Shaping a helical minibinder against an ImmA/IrrE family peptidase

The target is an ImmA/IrrE family metallo-endopeptidase from Clostridium paraputrificum, or possibly one domain of it. Its binding site consists of strands with exposed hydrophobic side chains, bordered by mostly polar loops.

Target sequence: MKRIYELVQQLVKDYNTNDPFILCEELNITYIICNLHPDIHGIYQRASRYSLIFINRELSTEDKYKVCSHELGHALLHADINNYFLMKSNSSHNTSYENDAEEFSKILLQYNHSQS

The starting design is a 94-residue minibinder: SKERLAAARALVGLVRYALEQAYKDPTLNRFRDVFRISKLAKKILRDFIKESVGTPEYEAFKALLKEVEELEKEVLKLAKKHITEEELEKILSE

Folding the sequences together gives this model.
């Protein structure tokens, strides 16, 4: 919790935004909004030096932000894992990796950058 | 490496899935998905091909690139039947 909060705090400080799409652009993380299987909200995939985020087009704007921030969490917290993560509409099992990405997303999207 | 090849196969799988969706519902967005994902797949595969010379994975990466190129030919044929030349030129220039 404290480690992830400090990461979010630093990101918002460095880039002056909590918008996960803008952060992806600044960090050279590729995202594509496209049609995915209805049960899949998003996909994170690392292929060597490439970090790729795929977001289901059919999601609401709010859910697209949640998915983007969740997958950004994988890109930043799990950089040494060359893995394929699925964010599904109904997950019956959470790993520590998925818990980390969820916590990152909640902190980022709720982050209050009201002070100059 | 094994991880690079698995990632490349998954990415090509997304190109195949996008093409299947375009066959089912041939709309501008469905065609754009195929071209966007295939452009990304080709960029990554070209890098992996250059970096894998002399390894067992080299031929597998080359085969995957060829598959993406064939999938692009398929979607090009399909798109020409369903969207305007202007629309097609726009998505190809992206």

Two binder helices lie across the site, where the target's Cys34, Leu52 and Phe54 offer a nonpolar surface and its Arg49 and Arg57 offer positive charges. All structures and binding outcomes here are computational predictions, and none comes from an experiment. Each trial makes one or more swaps in the baseline, the best binder so far.

Trial 1 puts threonine in place of Ala10, a first-helix residue that grazes the target's Gln45 and Tyr84. The swap is predicted to strengthen binding and enters the baseline. Threonine touches the same pair just as lightly, so its own contacts do not explain the gain. Elsewhere, binder Glu3 gains a hydrogen bond to target Asn83, and binder Arg4 loses one to target Ser48.

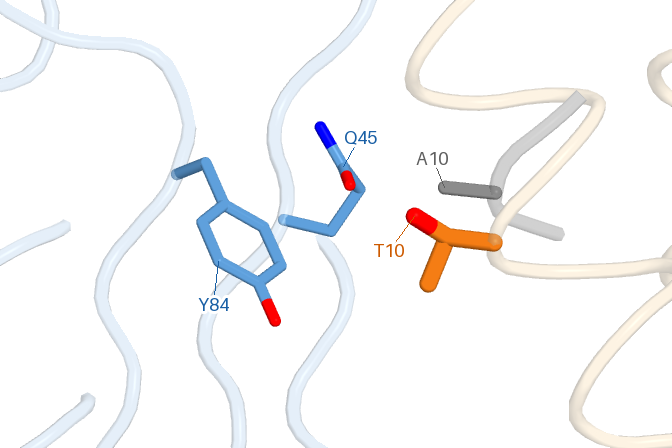
Threonine (orange) in place of Ala10 (gray), with the target's Gln45 and Tyr84 in blue. These views use one predicted model apiece and draw its polar contacts as dashes; some don't hold up in repeat predictions, and the text doesn't count them.

Trial 2 tests lysine in place of Arg4, which sits early in the first helix and now only brushes target Ser48. Computed binding is about unchanged, and arginine stays. Lysine keeps both the positive charge and the faint contact.

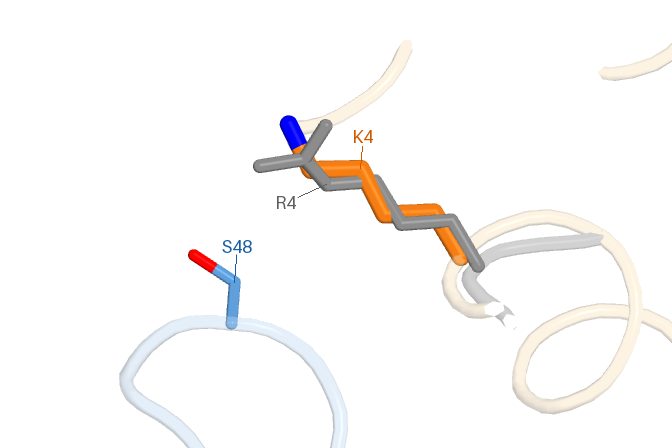
Lysine in place of Arg4, with target Ser48.

Trial 3 puts threonine in place of Arg30, a second-helix residue that rests against target Asn35 and hydrogen-bonds to it. The variant ranks about level and is not kept. Threonine scarcely reaches that asparagine, which suggests that the hydrogen bond contributes little.

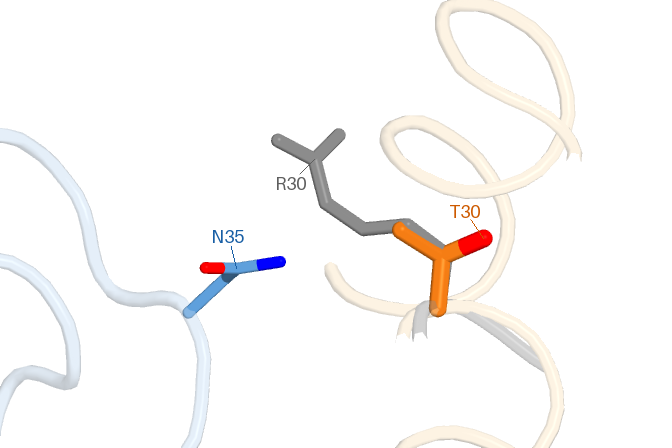
Threonine in place of Arg30, with target Asn35.

Trial 4 has lysine in place of Arg36, on the second helix and just within reach of target Tyr31, Ile32 and Ile33. Predicted binding holds steady, and the baseline stands. Lysine settles against target Ile32 while binder Glu3 loses its bond to target Asn83, changes that may be minor or may cancel.

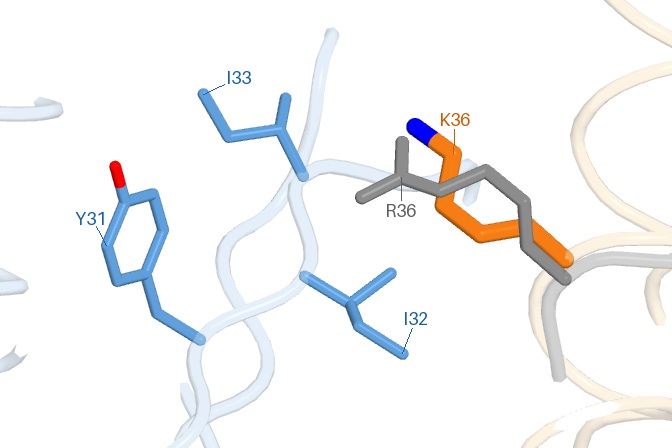
Lysine in place of Arg36, with target Tyr31, Ile32 and Ile33.

Trial 5 combines tryptophan in place of that same Arg36 with glutamate in place of Asp47. The aspartate, farther along the second helix, forms a salt bridge with target Arg49 and a hydrogen bond with target Tyr50. Computed binding goes down sharply, and the pair is dropped. The binder cannot be placed reliably on the target. A bulky ring or an overlong acid could be responsible, but the trial does not separate them.

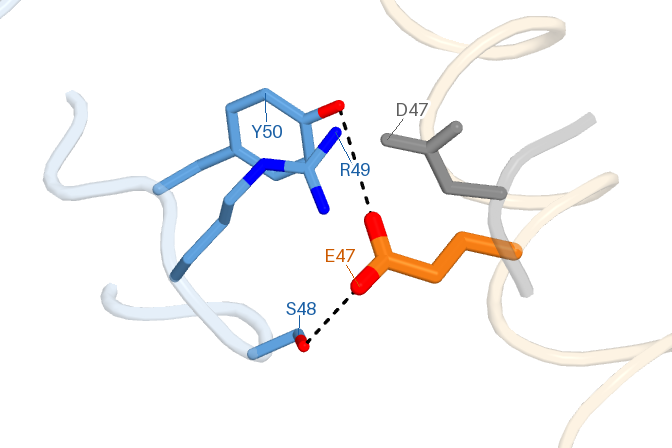
Glutamate in place of Asp47, with target Ser48, Arg49 and Tyr50.

Trial 6 puts phenylalanine in place of Leu14 and leucine in place of Asp33. From the first helix, Leu14 leans on target Phe54. From the second, Asp33 touches target Cys34, hydrogen-bonds to the backbone of target Asn35 and forms a salt bridge with target Arg57. The variant ranks far lower and is set aside. Its docking is uncertain. Leucine can make neither of the aspartate's polar bonds, a plausible cost, though the new ring may contribute too.

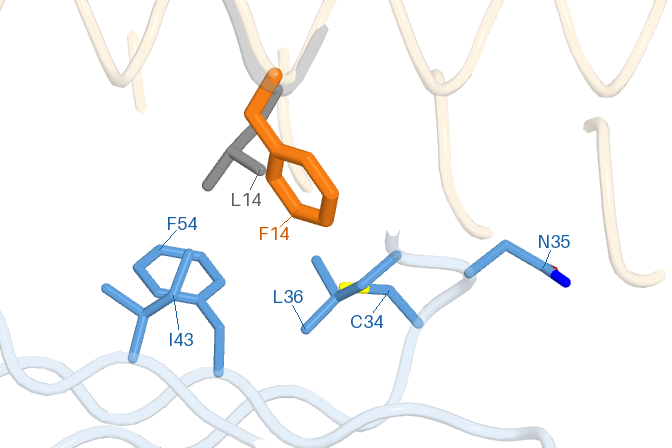
Phenylalanine in place of Leu14, overlaid on the baseline's pose, with target Leu36, Ile43 and Phe54 among the residues drawn.

Trial 7 tests isoleucine in place of Lys43, a second-helix residue lying against target Tyr50. The swap is expected to hurt, so lysine stays. Isoleucine still meets the tyrosine, and the contacts leave the loss unexplained.

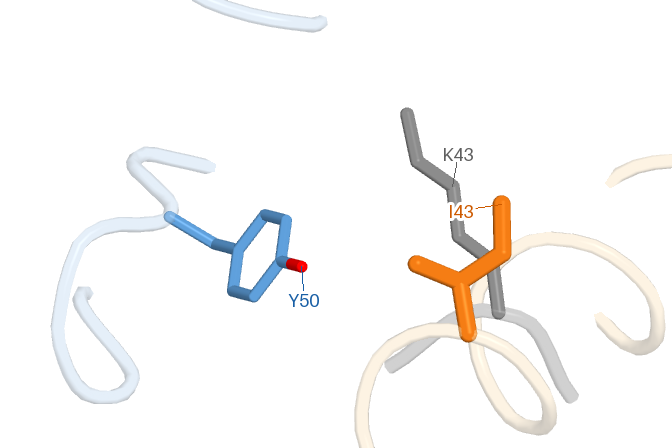
Isoleucine in place of Lys43, with target Tyr50.

Trial 8 puts valine in place of the neighboring Ile44, which nestles against target Tyr50 and Leu52. The ranking hardly moves, and the baseline is retained. Valine, one carbon smaller, keeps only the tyrosine contact, while binder Thr10 gains a hydrogen bond to target Gln45. A little less bulk seems tolerable here.

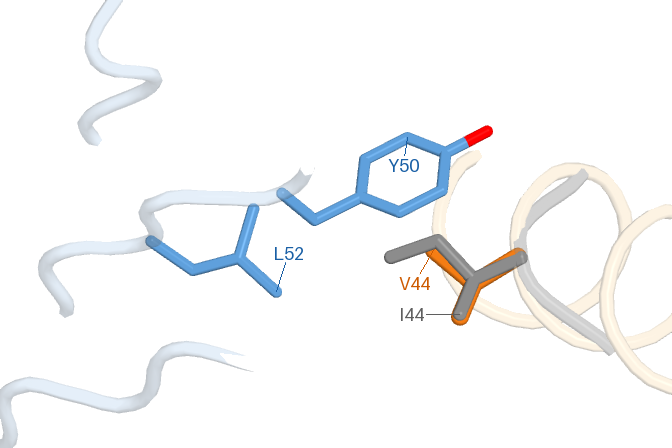
Valine in place of Ile44, with target Tyr50 and Leu52.

Trial 9 tries phenylalanine in place of Ile44, against the same two target residues. This is predicted to weaken binding greatly and is discarded. No dependable bound arrangement emerges. Taken with the valine result, this suggests a space that fits a compact aliphatic side chain but not an aromatic ring.

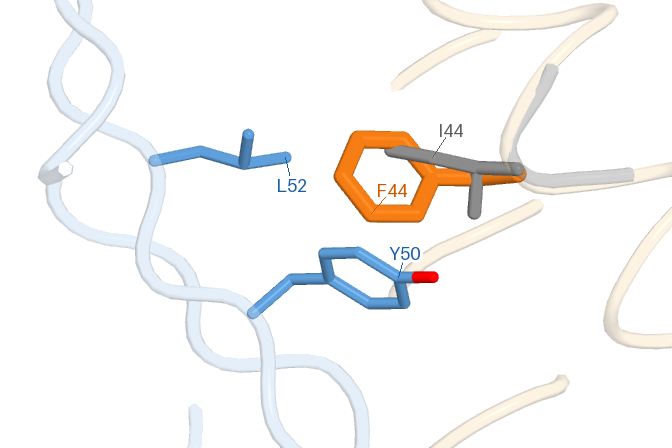
Phenylalanine in place of Ile44, with target Tyr50 and Leu52.

Trial 10 pairs lysine in place of Asp33, the partner of target Arg57, with isoleucine in place of Leu40, which contacts target Leu52 from the second helix. Computed binding falls steeply, and neither swap is kept. The binder's position is unresolved. Lysine probably sets one positive charge against another, although the changed branching at position 40 could also matter.

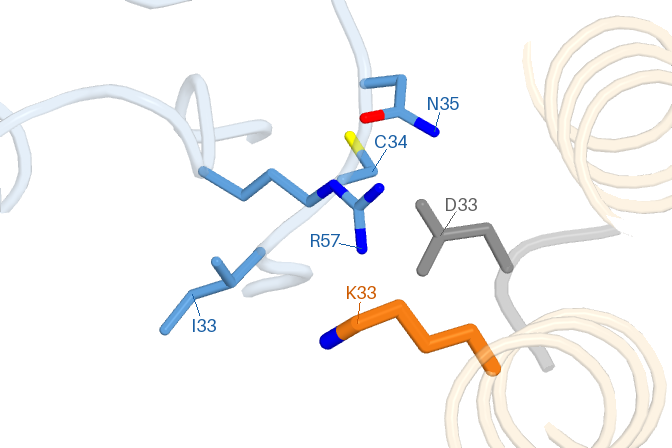
Lysine in place of Asp33, with target Cys34, Asn35 and Arg57.

Trial 11 puts phenylalanine in place of Leu14 and alanine in place of Leu40. These leucines cover target Phe54 and Leu52, respectively. The variant ranks far lower and is dropped. The new ring reaches target Ile43 as well as Phe54, but alanine only skims target Ile32 and Leu52, and binder Leu11 also loses its hold on that leucine. Poorer coverage of the hydrophobic strands is a likely cause, though neither swap is tested alone.

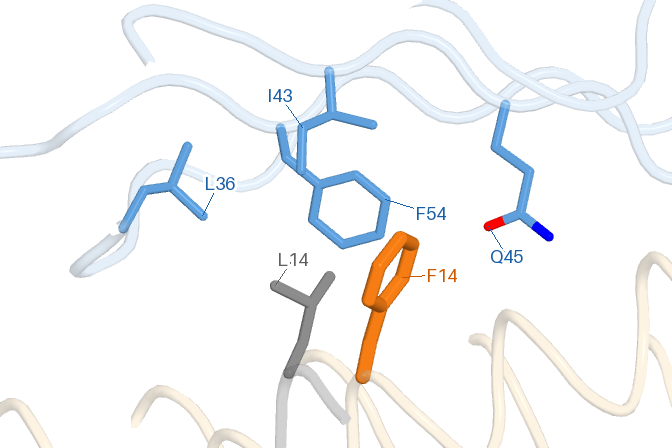
Phenylalanine in place of Leu14, with target Leu36, Ile43, Gln45 and Phe54.

Trial 12 has valine in place of Ala8, a first-helix residue with no consistent target contact. Computed binding goes up, and this becomes the baseline. Valine has no lasting contact either, but binder Arg4 and Thr10 gain hydrogen bonds to target Ser48 and Gln45, respectively, with Arg4 also nearing the like-charged target Arg49. The effect appears indirect, perhaps through how the helix sits.

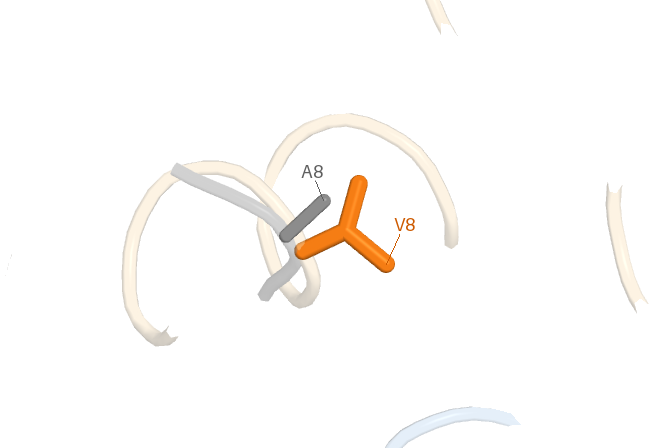
Valine in place of Ala8, with no target residue near enough to draw.

Trial 13 puts aspartate in place of Glu3, which hydrogen-bonds to target Asn83 from the start of the first helix. Predicted binding is essentially the same, so glutamate remains. The shorter acid makes the same bond, suggesting that either length serves.

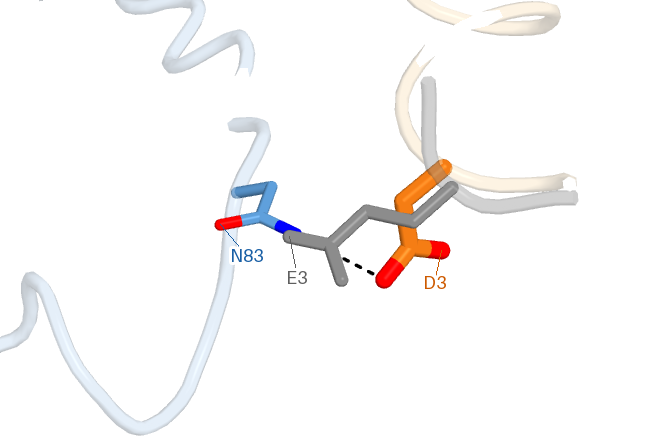
Aspartate in place of Glu3, with target Asn83.

Trial 14 combines glutamine in place of Ala7, which sits against target Gln45 and Ala47 from the first helix, with tryptophan in place of Asp33, the link to target Asn35 and Arg57. The pair is expected to hurt badly and is not adopted. The modelled complex is too uncertain to give contacts. Crowding at either position, or loss of the aspartate's bonds, could account for this.

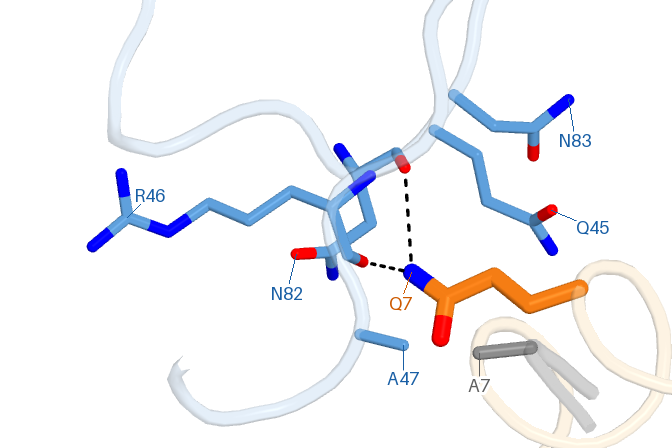
Glutamine in place of Ala7, with target Gln45, Ala47 and nearby residues.

Trial 15 tests proline in place of Asp33 alone, beside target Cys34, Asn35 and Arg57. The variant ranks far lower, and aspartate stays. Proline keeps the cysteine contact but loses the hydrogen bond and salt bridge. Binder Thr10 and Tyr17 also lose hydrogen bonds, and a new salt bridge from binder Arg30 to target Glu58 does not compensate. The missing acid fits all the losses involving this position, although proline may also distort the helix.

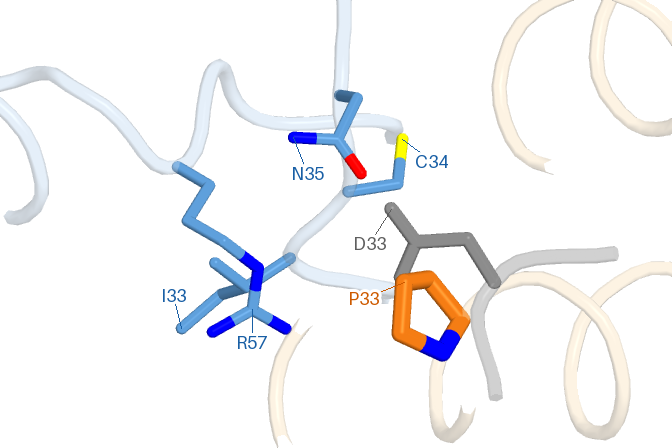
Proline in place of Asp33, with target Cys34, Asn35 and Arg57.

Trial 16 puts tryptophan in place of Phe48, which lies over target Ala47 and Ser48 late in the second helix. The swap is predicted to weaken binding greatly and is left out. Tryptophan keeps both contacts, but binder Ala7 no longer rests on target Ala47. The larger ring may displace the first helix, though the contacts change little for so large a loss.

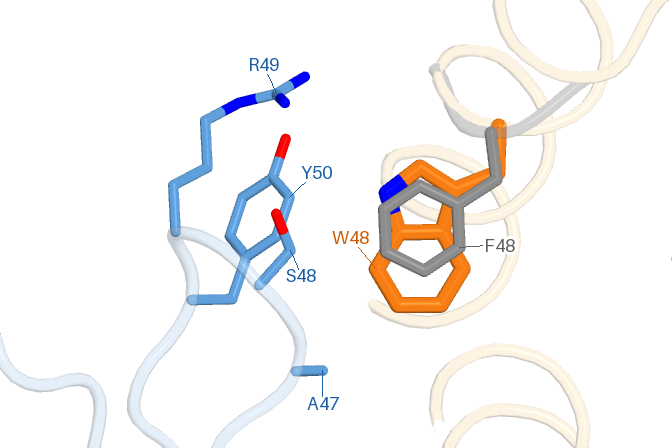
Tryptophan in place of Phe48, with target Ala47, Ser48, Arg49 and Tyr50.

Trial 17 has asparagine in place of Thr10, which hydrogen-bonds to target Gln45, and alanine in place of Leu19, a first-helix residue without a regular target partner. Together they are expected to help, and both join the baseline. Asparagine keeps the hydrogen bond, while binder Arg4, Leu14 and Arg36 gain close contact with target Ser48, Ile43 and Ile32, respectively. A snugger overall fit may explain the gain, but neither swap can be credited alone.

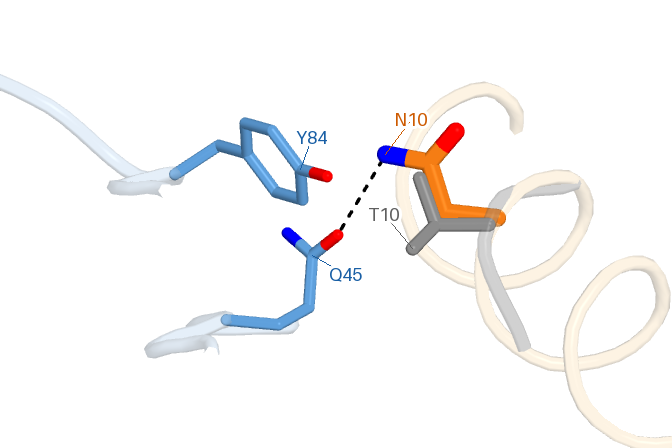
Asparagine in place of Thr10, with target Gln45 and Tyr84.

Trial 18 tests valine in place of Ile37, a second-helix residue touching target Ile32, Cys34 and Phe54. The variant ranks about the same, and isoleucine is retained. Valine keeps only the cysteine contact. Binder Tyr17, Gln21 and Asp33 close up against target Asn35, which may offset the loss.

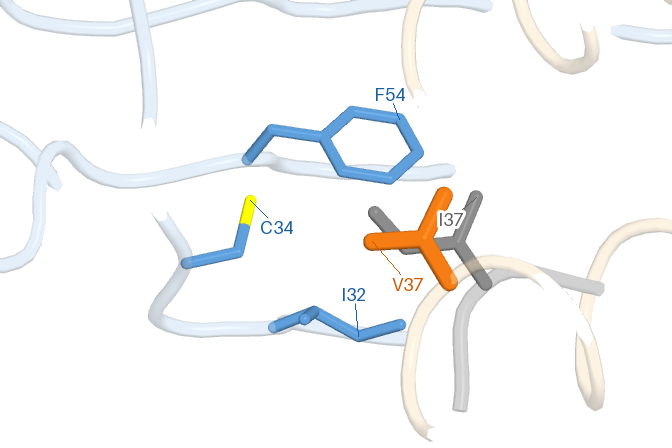
Valine in place of Ile37, with target Ile32, Cys34 and Phe54.

Trial 19 puts leucine in place of Ala7, next to target Gln45 and Ala47, and valine in place of Phe48, which now covers target Ala47, Ser48 and Tyr50. Computed binding goes down, and the baseline stands. Leucine reaches target Asn83 and Tyr84 and makes a backbone hydrogen bond to target Gln45, while valine merely brushes target Ser48. Binder Arg4 and Asn10 lose their hydrogen bonds. Bulk added on one helix apparently does not replace bulk removed from the other, though either swap could be at fault.

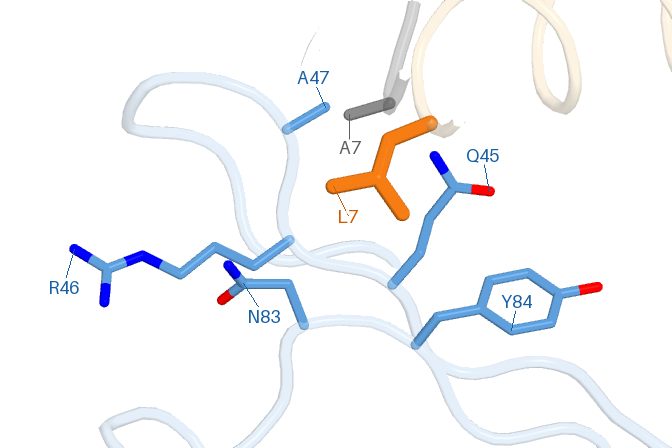
Leucine in place of Ala7, with target Gln45, Ala47, Asn83 and Tyr84.

The best design overall comes from trial 17 and carries valine in place of Ala8, asparagine in place of Ala10 and alanine in place of Leu19. It ranks far higher than the start, and its interface is predicted with confidence.

Its sequence is: SKERLAAVRNLVGLVRYAAEQAYKDPTLNRFRDVFRISKLAKKILRDFIKESVGTPEYEAFKALLKEVEELEKEVLKLAKKHITEEELEKILSE

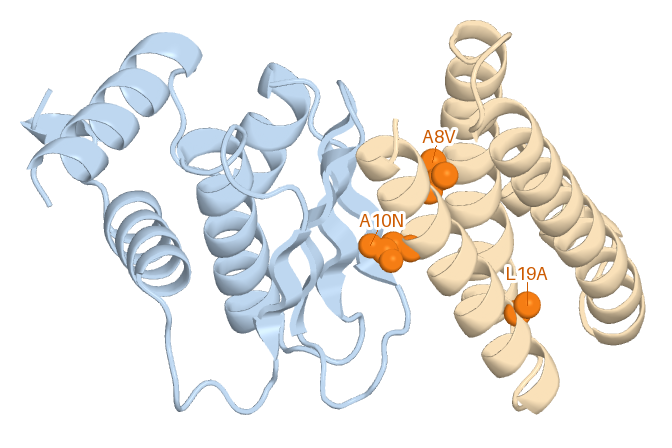
The whole final complex, with the target pale blue, the binder pale orange and side chains that differ from the start as orange spheres.

Against this target, the predictions favor a hydrophobic center with polar anchors around it. Binder Leu11, Leu14, Ile37, Leu40 and Ile44 cover the strands around target Leu52 and Phe54, and medium-sized aliphatic side chains suit this job. Valine is tolerated at position 37 or 44. Near target Ala47, the favored binder pairing is a small alanine at 7 with phenylalanine at 48.

Among the polar anchors, binder Asp33 has the best support, since it engages both Arg57 and the Asn35 backbone of the target and every variant lacking it ranks far lower. Binder Asp47 and Glu51 pair with target Arg49, and binder Tyr17 bonds to the backbone of target His37, though none is tested alone. The predictions also favor a small polar side chain at binder position 10, facing target Gln45, and valine at 8, just off the interface. Positions 3, 4 and 36 accept conservative swaps, and 30 accepts threonine.

The changes to avoid in the binder, on these predictions, are removing the acid at 33 and placing phenylalanine at 44, tryptophan at 48 or isoleucine at 43. Enlarging one interface residue while shrinking another also ranks lower in both pairings tried, 14 with 40 and 7 with 48.